The target is UPF0235 protein DCC88_12270 from Spirobacillus cienkowskii.

Target sequence: MTIPTTIKIKVTTRAKTEKIKQEVLPDNSIFLRVYVTAPPEDGKANDAVIKLIAKSFGVSKSSVSIIKGQTSREKVLEIK

Starting antibody Fv, numbered sequentially along each chain: VH: QVQLVQSGGEVKKPGASVKVSCKASGYLSDIYAISWVRQAPGQGLEWMGWIDPSDDKGKYAQKVQGRVSMTIDTHTSTANMELRSLRSDDTAVYYCAKLLILLQRGGKTYRMDVWGQGTTVTVSS VL: DVVMTQSPLSLPVTLGQPASISCRSSQSLVNSNGNNQLSWFQQRPGQSPRRLIYKASNRASGVPDRFSGSGSGTDFTLKISRVEAEDVGVYYCMQTLQLPLTFGGGTKVEIK

Co-folded model of the target and the binder:
Amino acid sequence: MTIPTTIKIKVTTRAKTEKIKQEVLPDNSIFLRVYVTAPPEDGKANDAVIKLIAKSFGVSKSSVSIIKGQTSREKVLEIK
Amino acid sequence: QVQLVQSGGEVKKPGASVKVSCKASGYLSDIYAISWVRQAPGQGLEWMGWIDPSDDKGKYAQKVQGRVSMTIDTHTSTANMELRSLRSDDTAVYYCAKLLILLQRGGKTYRMDVWGQGTTVTVSS
Amino acid sequence: DVVMTQSPLSLPVTLGQPASISCRSSQSLVNSNGNNQLSWFQQRPGQSPRRLIYKASNRASGVPDRFSGSGSGTDFTLKISRVEAEDVGVYYCMQTLQLPLTFGGGTKVEIK
Repeated sequence: MTIPTTIKIKVTTRAKTEKIKQEVLPDNSIFLRVYVTAPPEDGKANDAVIKLIAKSFGVSKSSVSIIKGQTSREKVLEIK
Repeated sequence: QVQLVQSGGEVKKPGASVKVSCKASGYLSDIYAISWVRQAPGQGLEWMGWIDPSDDKGKYAQKVQGRVSMTIDTHTSTANMELRSLRSDDTAVYYCAKLLILLQRGGKTYRMDVWGQGTTVTVSS
Repeated sequence: DVVMTQSPLSLPVTLGQPASISCRSSQSLVNSNGNNQLSWFQQRPGQSPRRLIYKASNRASGVPDRFSGSGSGTDFTLKISRVEAEDVGVYYCMQTLQLPLTFGGGTKVEIK
């Protein structure tokens, strides 16, 4: 039995390149800045975020869920 | 997936040095580092170390401490491992591998997933 | 350092039959989130290792469902439900709880 990892992120859409940067918050929790080239509309940015996170974490796309902030640049991910 | 492509095999004499390169395809992320693992002929896997992105310092296994240097060039997306003062028991296949590092409440989480194809280093007189 | 002990060292199996590989750690691999920090790798002859399992029981992307991992704390098992010819190779467990990262000694799976 495994417990999913919860990660807070801030998304920048229409970025020049795709990248992820990790910031260390004062409470030592993870915060990721996620840059995608995709536009924000029609779920395109969300799909790109899921794909990039899955690639970086070495997990399947189905392992990555946006559990909060579906329509916000600030999101919470759950990664199994 | 990220791909890791390593430099070609090398034959060295005892006392020499070797530098093995590992190029990551595409973008290097702050949430992972390149670490190094070696495998002597017919033997198991031995983790050698990495550069910790939290303080940019090399952290090496005790067996190679003092003889190894690891670097990362983010401009070229290339990691390098140099092993000095080579001995015959350094003959091995040297792998680079992607090491995910996440800072979580209560500590770090590590995951190793993608491996390079390996670089054979033969040390013989 | 966390010591990882695998058994058996060699595992001859008949095609189509199950295989089971054991891995024990010198200390619990459960992290502060409650997850076991244990991965399994497969190394086919002449190839680099590839990850099969992470967090003790999560199959990596692209890994056939005949591979399953189980266990908790200090005792872990990798199972192949029906061994195929392509499953020949050496299997390693690795703890990812703390540095230095350490591997088991390996289990060689071969067809008898």

All structures and binding outcomes here are computed predictions, not measurements.

## Variant 1: VH D30H+I101V

VH D30 in CDR-H1 lies against target K21, and VH I101 in CDR-H3 hydrogen-bonds through its backbone to target Q22. Changing both greatly reduces predicted binding, so the starting design remains the parent sequence. The variant has no reliable modelled pose, and this result cannot separate the two changes.

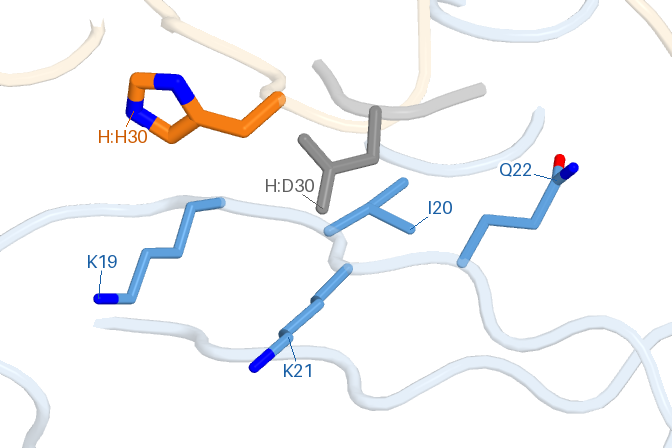
VH D30H near target K19, I20, K21 and Q22, with the old side chain gray, the new one orange and target residues blue. Here and below, any dashes link polar atoms that lie close in one sampled model; the text follows the consensus of the predictions, so the two can differ.

## Variant 2: VL N58K

VL N58 in CDR-L2 touches target T2 and hydrogen-bonds to it. With lysine, predicted binding is sharply reduced. The complex cannot be modelled with confidence, but the added positive charge may be unwelcome near target K80.

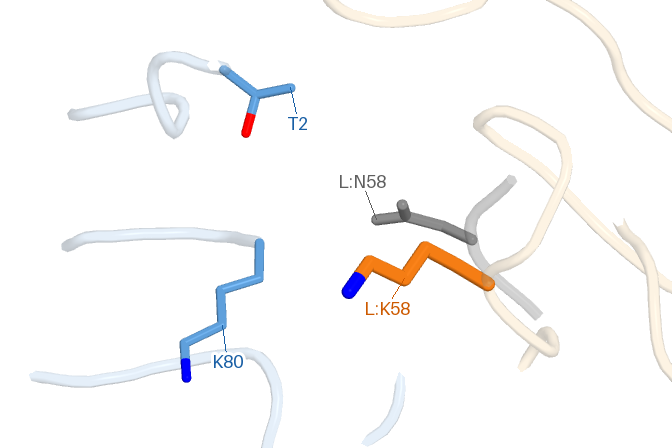
VL N58K beside target T2 and K80.

## Variant 3: VH Q104V

VH Q104 in CDR-H3 rests on target I30, a strand residue. Valine reduces predicted binding. Its contacts are uncertain, though a shorter, branched side chain may fail to reach I30 or may alter the loop's shape.

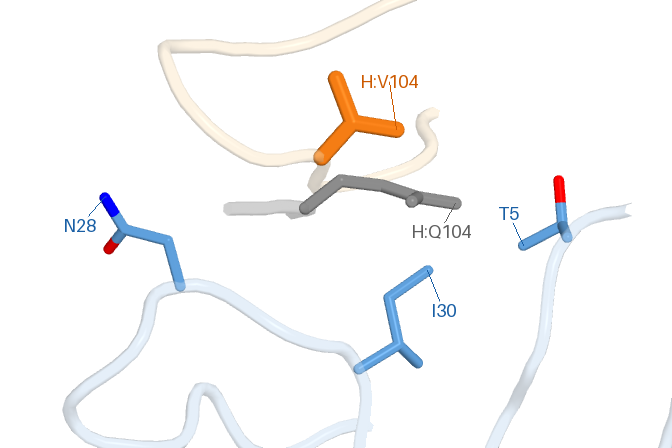
VH Q104V with target T5, N28 and I30.

## Variant 4: VH R111K

VH R111 in CDR-H3 only grazes target T5, F57, V59 and K80. Predicted binding is greatly reduced by lysine, and no dependable pose emerges. The charge is conserved, and such light contacts do not explain the loss.

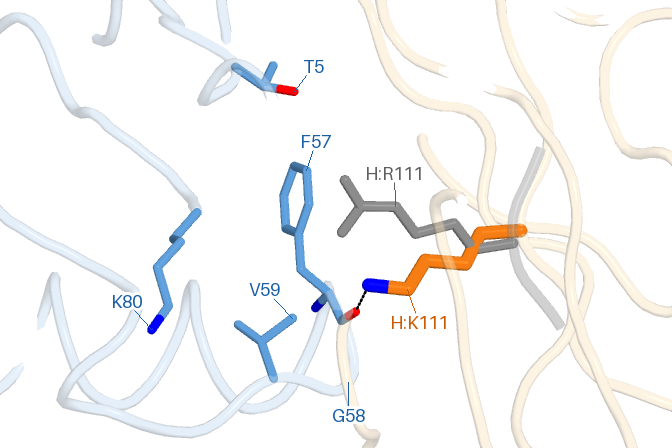
VH R111K with target T5, F57, V59 and K80.

## Variant 5: VL Y54M+K55E

Framework residue VL Y54 sits against target V59 and hydrogen-bonds to the backbone of target K80. VL K55 in CDR-L2 contacts target T2 and bonds to the backbone of target I3. Together the changes strongly reduce predicted binding and leave the pose uncertain. Methionine lacks the ring and hydroxyl, while glutamate reverses the charge and removes a hydrogen-bond donor, so either could be responsible.

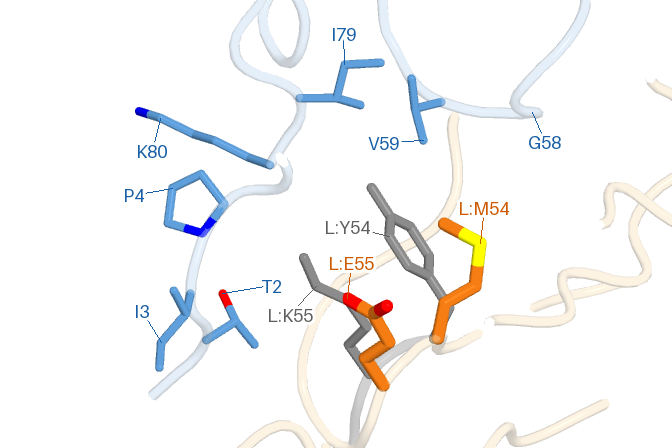
VL Y54M+K55E laid onto the parent's pose, with target T2, I3, V59 and K80.

## Variant 6: VH L103G

VH L103 in CDR-H3 leans on target V24 while its backbone bonds to target Q22. Predicted binding is reduced with glycine. No firm placement is found, plausibly because glycine removes a hydrophobic contact and loosens the backbone that meets Q22.

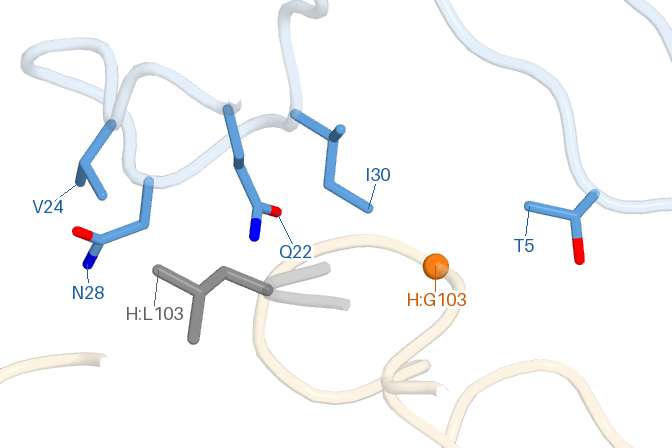
VH L103G laid onto the parent's pose, with target Q22, V24 and I30.

## Variant 7: VL K55F

VL K55, which touches target T2 and bonds to the backbone of target I3, now changes alone. The result is reduced predicted binding, without a trustworthy pose. Phenylalanine's side chain cannot donate a hydrogen bond, which suggests that bulk is no substitute for the lysine amine.

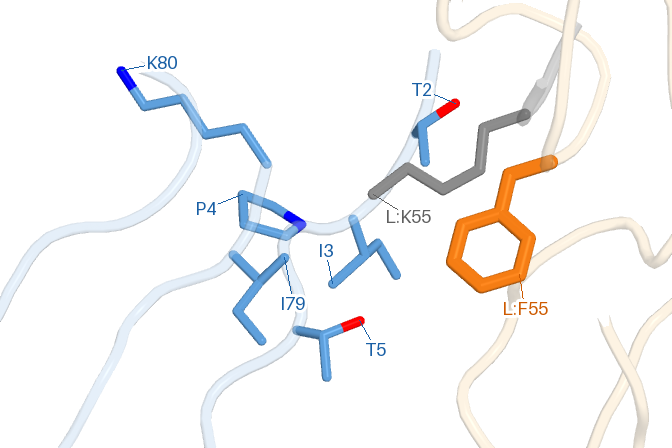
VL K55F with target T2, I3, T5 and K80.

## Variant 8: VH Y27K + VL G34L

VH Y27 in CDR-H1 contacts target K19 and bonds to the backbone of target I20, while VL G34 in CDR-L1 brushes target I3. Predicted binding is heavily reduced, and the new contacts are unresolved. Lysine may be repelled by target K19 and K21, or leucine may strain a loop that needs glycine's flexibility.

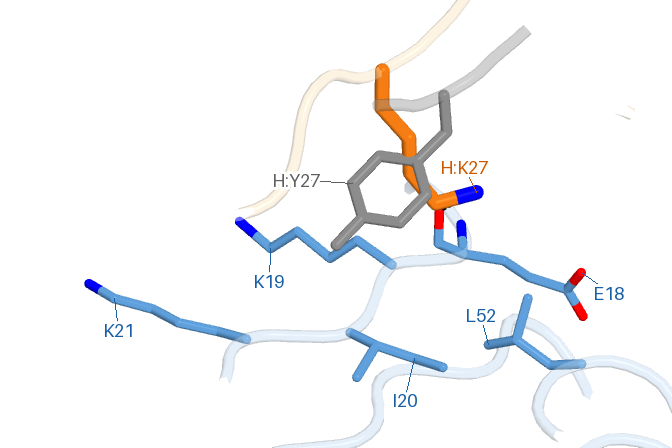
VH Y27K with target E18, K19, I20 and K21.

## Variant 9: VH L102F

VH L102 in CDR-H3 sits on a hydrophobic patch formed by target I30 and F57. Phenylalanine reduces predicted binding, and the starting design is still the parent sequence. The pose is uncertain, but since both residues are hydrophobic, the ring's size or shape is the likely difficulty.

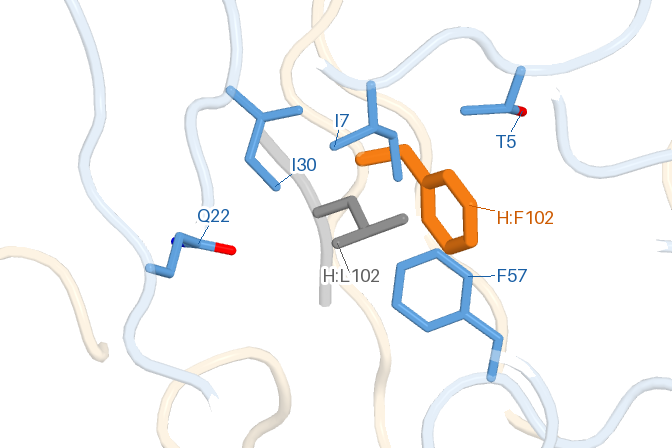
VH L102F with target I7, Q22, I30 and F57.

## Variant 10: VH G106S

VH G106 in CDR-H3 makes no consistent contact with the target. Serine improves predicted binding, and G106S enters the parent sequence. VH S106 hydrogen-bonds to target N28 through both backbone and side chain, and the backbone of VH R105 gains a bond to N28 as well. Serine probably helps by supplying a hydroxyl and steadying CDR-H3 against this target loop.

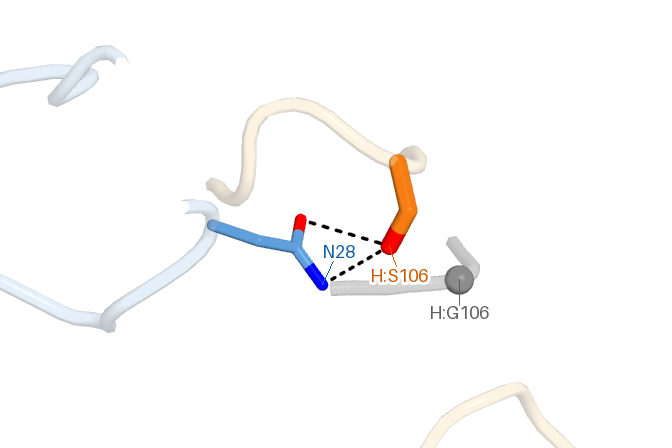
VH G106S beside target N28.

## Variant 11: VH I101V

VH I101, whose backbone bonds to target Q22, changes alone in the G106S background. Predicted binding is improved, and I101V is carried forward. The Q22 bond persists, while VH K98 gains a bond to the backbone of target K55 and contact with target S56. The smaller side chain may let the loop settle closer to the target helix. This points to D30H as the liability in variant 1, although the backgrounds differ.

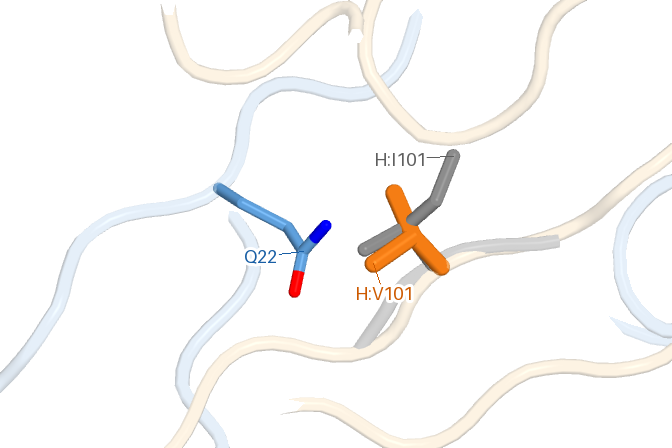
VH I101V beside target Q22.

## Variant 12: VL N35G+K55Y

VL N35 in CDR-L1 and VL K55 both bond to the backbone of target I3, and they touch target I3 and T2, respectively. The double change leaves predicted binding greatly reduced, with no reliable pose. Replacing both donors may release the target's N-terminal segment, though each change's share is unknown.

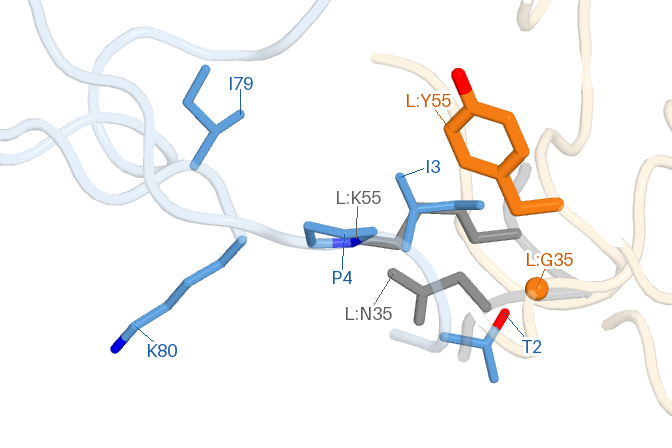
VL N35G+K55Y with target T2, I3 and P4.

## Variant 13: VH K98I

VH K98, at the base of CDR-H3, bonds to the backbones of target K55 and S56 and rests against S56. Isoleucine sharply reduces predicted binding. The resulting arrangement is unclear, but a short, nonpolar side chain cannot make these bonds and probably forfeits the hold on the helix.

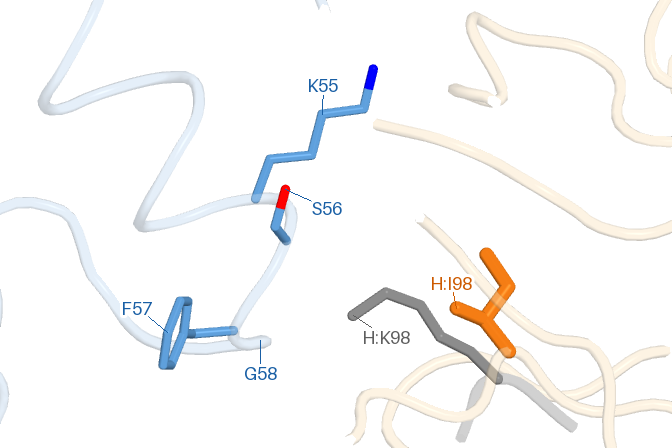
VH K98I laid onto the parent's pose, with target K55, S56, F57 and G58.

## Variant 14: VH V101M

VH V101 meets target Q22 through a backbone hydrogen bond. With methionine, predicted binding is strongly reduced. That bond survives, but VH Q104 and R105 lose their bonds to the backbones of target N28 and P26, and VH I31 loses contact with target S56. A longer side chain seems to disturb how the surrounding loops sit.

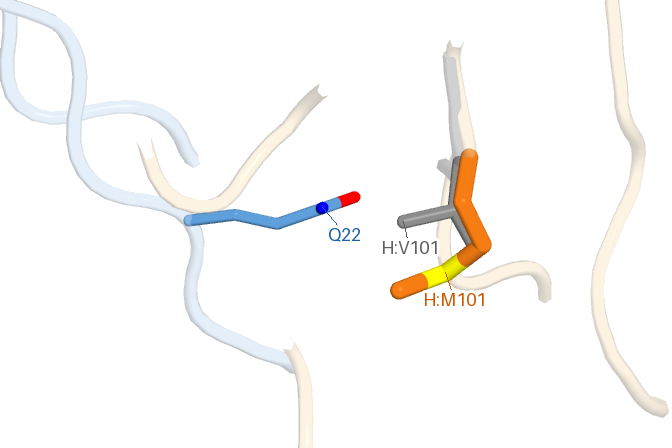
VH V101M beside target Q22.

## Variant 15: VL N33R

VL N33 in CDR-L1 makes only glancing contact with target I3. Arginine gives reduced predicted binding. It skims target I3, P4 and T6, while VH Y27 gains contact with target K19 and VH K98 no longer rests against target S56. The larger residue may shift the Fv without adding a firm contact of its own.

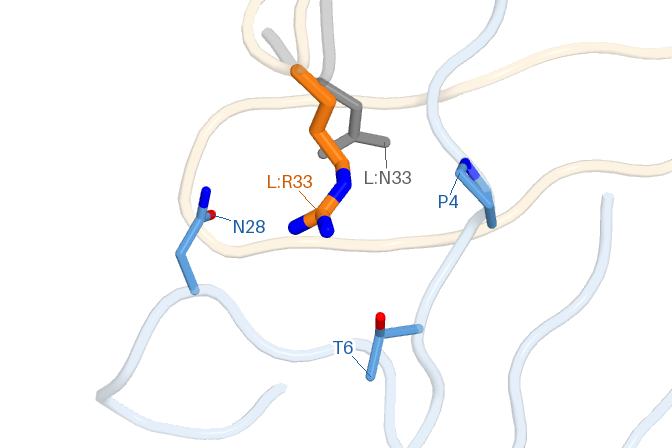
VL N33R with target P4, T6 and N28.

## Variant 16: VL N58L

Leucine replaces VL N58, which touches and hydrogen-bonds to target T2. Predicted binding is essentially unchanged, and the parent sequence keeps asparagine. Leucine loses the bond but lies against target T2 and K80, which may compensate. The loss with N58K therefore more likely reflects lysine's charge or length than a missing asparagine bond.

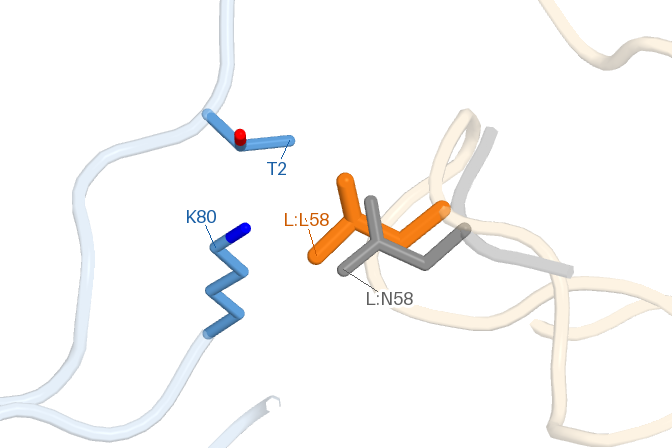
VL N58L beside target T2 and K80.

## Variant 17: VH R105E

VH R105 in CDR-H3 lies along target P26 and bonds to its backbone, while its own backbone bonds to target N28. Reversing the charge greatly reduces predicted binding. Glutamate scarcely reaches N28, the bonds from VH V101 to target Q22 and VH Q104 to target N28 disappear, and VH I31 leaves target S56. New contacts with target K19, Q22 and S60 do not make up for this. Glutamate cannot donate arginine's hydrogen bond and may also be repelled by target D27.

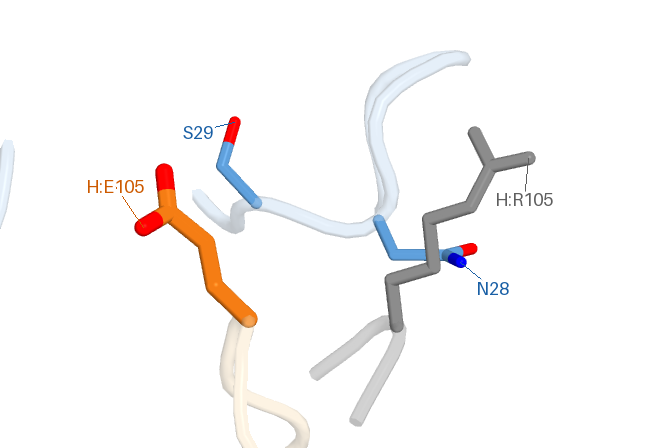
VH R105E with target N28 and S29, the parent laid onto the new pose.

## Variant 18: VH Y27I+R111Q

In the current parent sequence, VH Y27 has no persistent target contact, and VH R111 grazes target T5, F57, V59 and K80. Predicted binding is improved, and both changes are kept. VH I27 lightly touches target T17 and E18, and VH Q111 makes no consistent contact. Elsewhere, VL K55 gains a bond to target T5, and VH I31 loses contact with target S56. Removing a positive charge near target K80 may help, but neither change is tested alone.

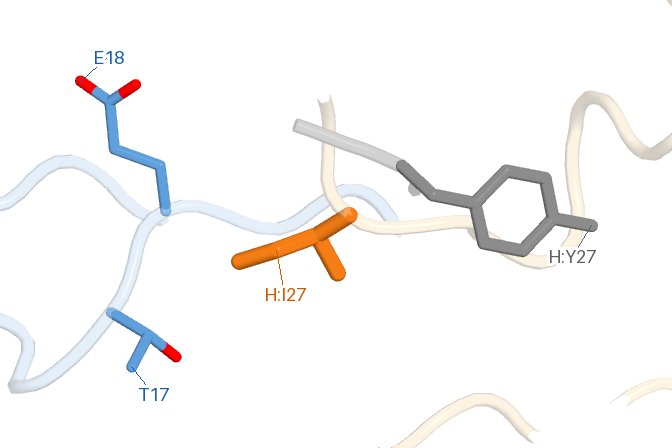
VH Y27I beside target T17 and E18.

## Final design

The best design carries VH Y27I+I101V+G106S+R111Q with the original VL, and its predicted binding is greatly improved over the start.

Final sequence: VH: QVQLVQSGGEVKKPGASVKVSCKASGILSDIYAISWVRQAPGQGLEWMGWIDPSDDKGKYAQKVQGRVSMTIDTHTSTANMELRSLRSDDTAVYYCAKLLVLLQRSGKTYQMDVWGQGTTVTVSS VL: DVVMTQSPLSLPVTLGQPASISCRSSQSLVNSNGNNQLSWFQQRPGQSPRRLIYKASNRASGVPDRFSGSGSGTDFTLKISRVEAEDVGVYYCMQTLQLPLTFGGGTKVEIK

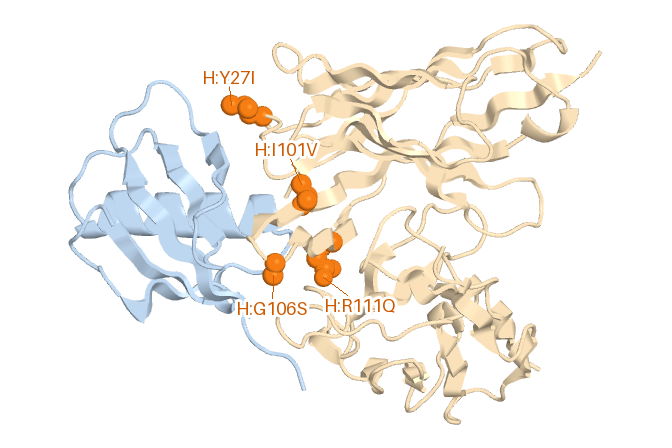
The whole final complex, with the target pale blue, the binder pale orange and side chains that differ from the start as orange spheres.

## What the predictions favor

CDR-H3 carries much of the modelled interface. The predictions favor aliphatic side chains at VH L100, L102 and L103, supported by VH I31, over the hydrophobic surface of target V24, I30 and F57. VH 101 contacts target Q22 through its backbone and does best with compact valine among the residues tried.

Around this core, the predictions favor hydrogen-bond donors, many of them directed at the target's backbone. VH K98 holds the helix at target K55 and S56, while VH Q104, R105 and S106 engage the loop at target P26 and N28. VL N35 and K55 secure the target's N-terminal segment, and VL R51 and Y54 meet target G58 and V59. VL 58 accepts either asparagine or leucine.

The predictions disfavor larger side chains such as methionine at VH 101, phenylalanine at VH 102 and arginine at VL 33, as well as shortening VH 103 or 104. They also argue against removing the lysine at VH 98 or VL 55, placing an acid at VH 105, or introducing lysine at VL 58 or VH 111, both near target K80.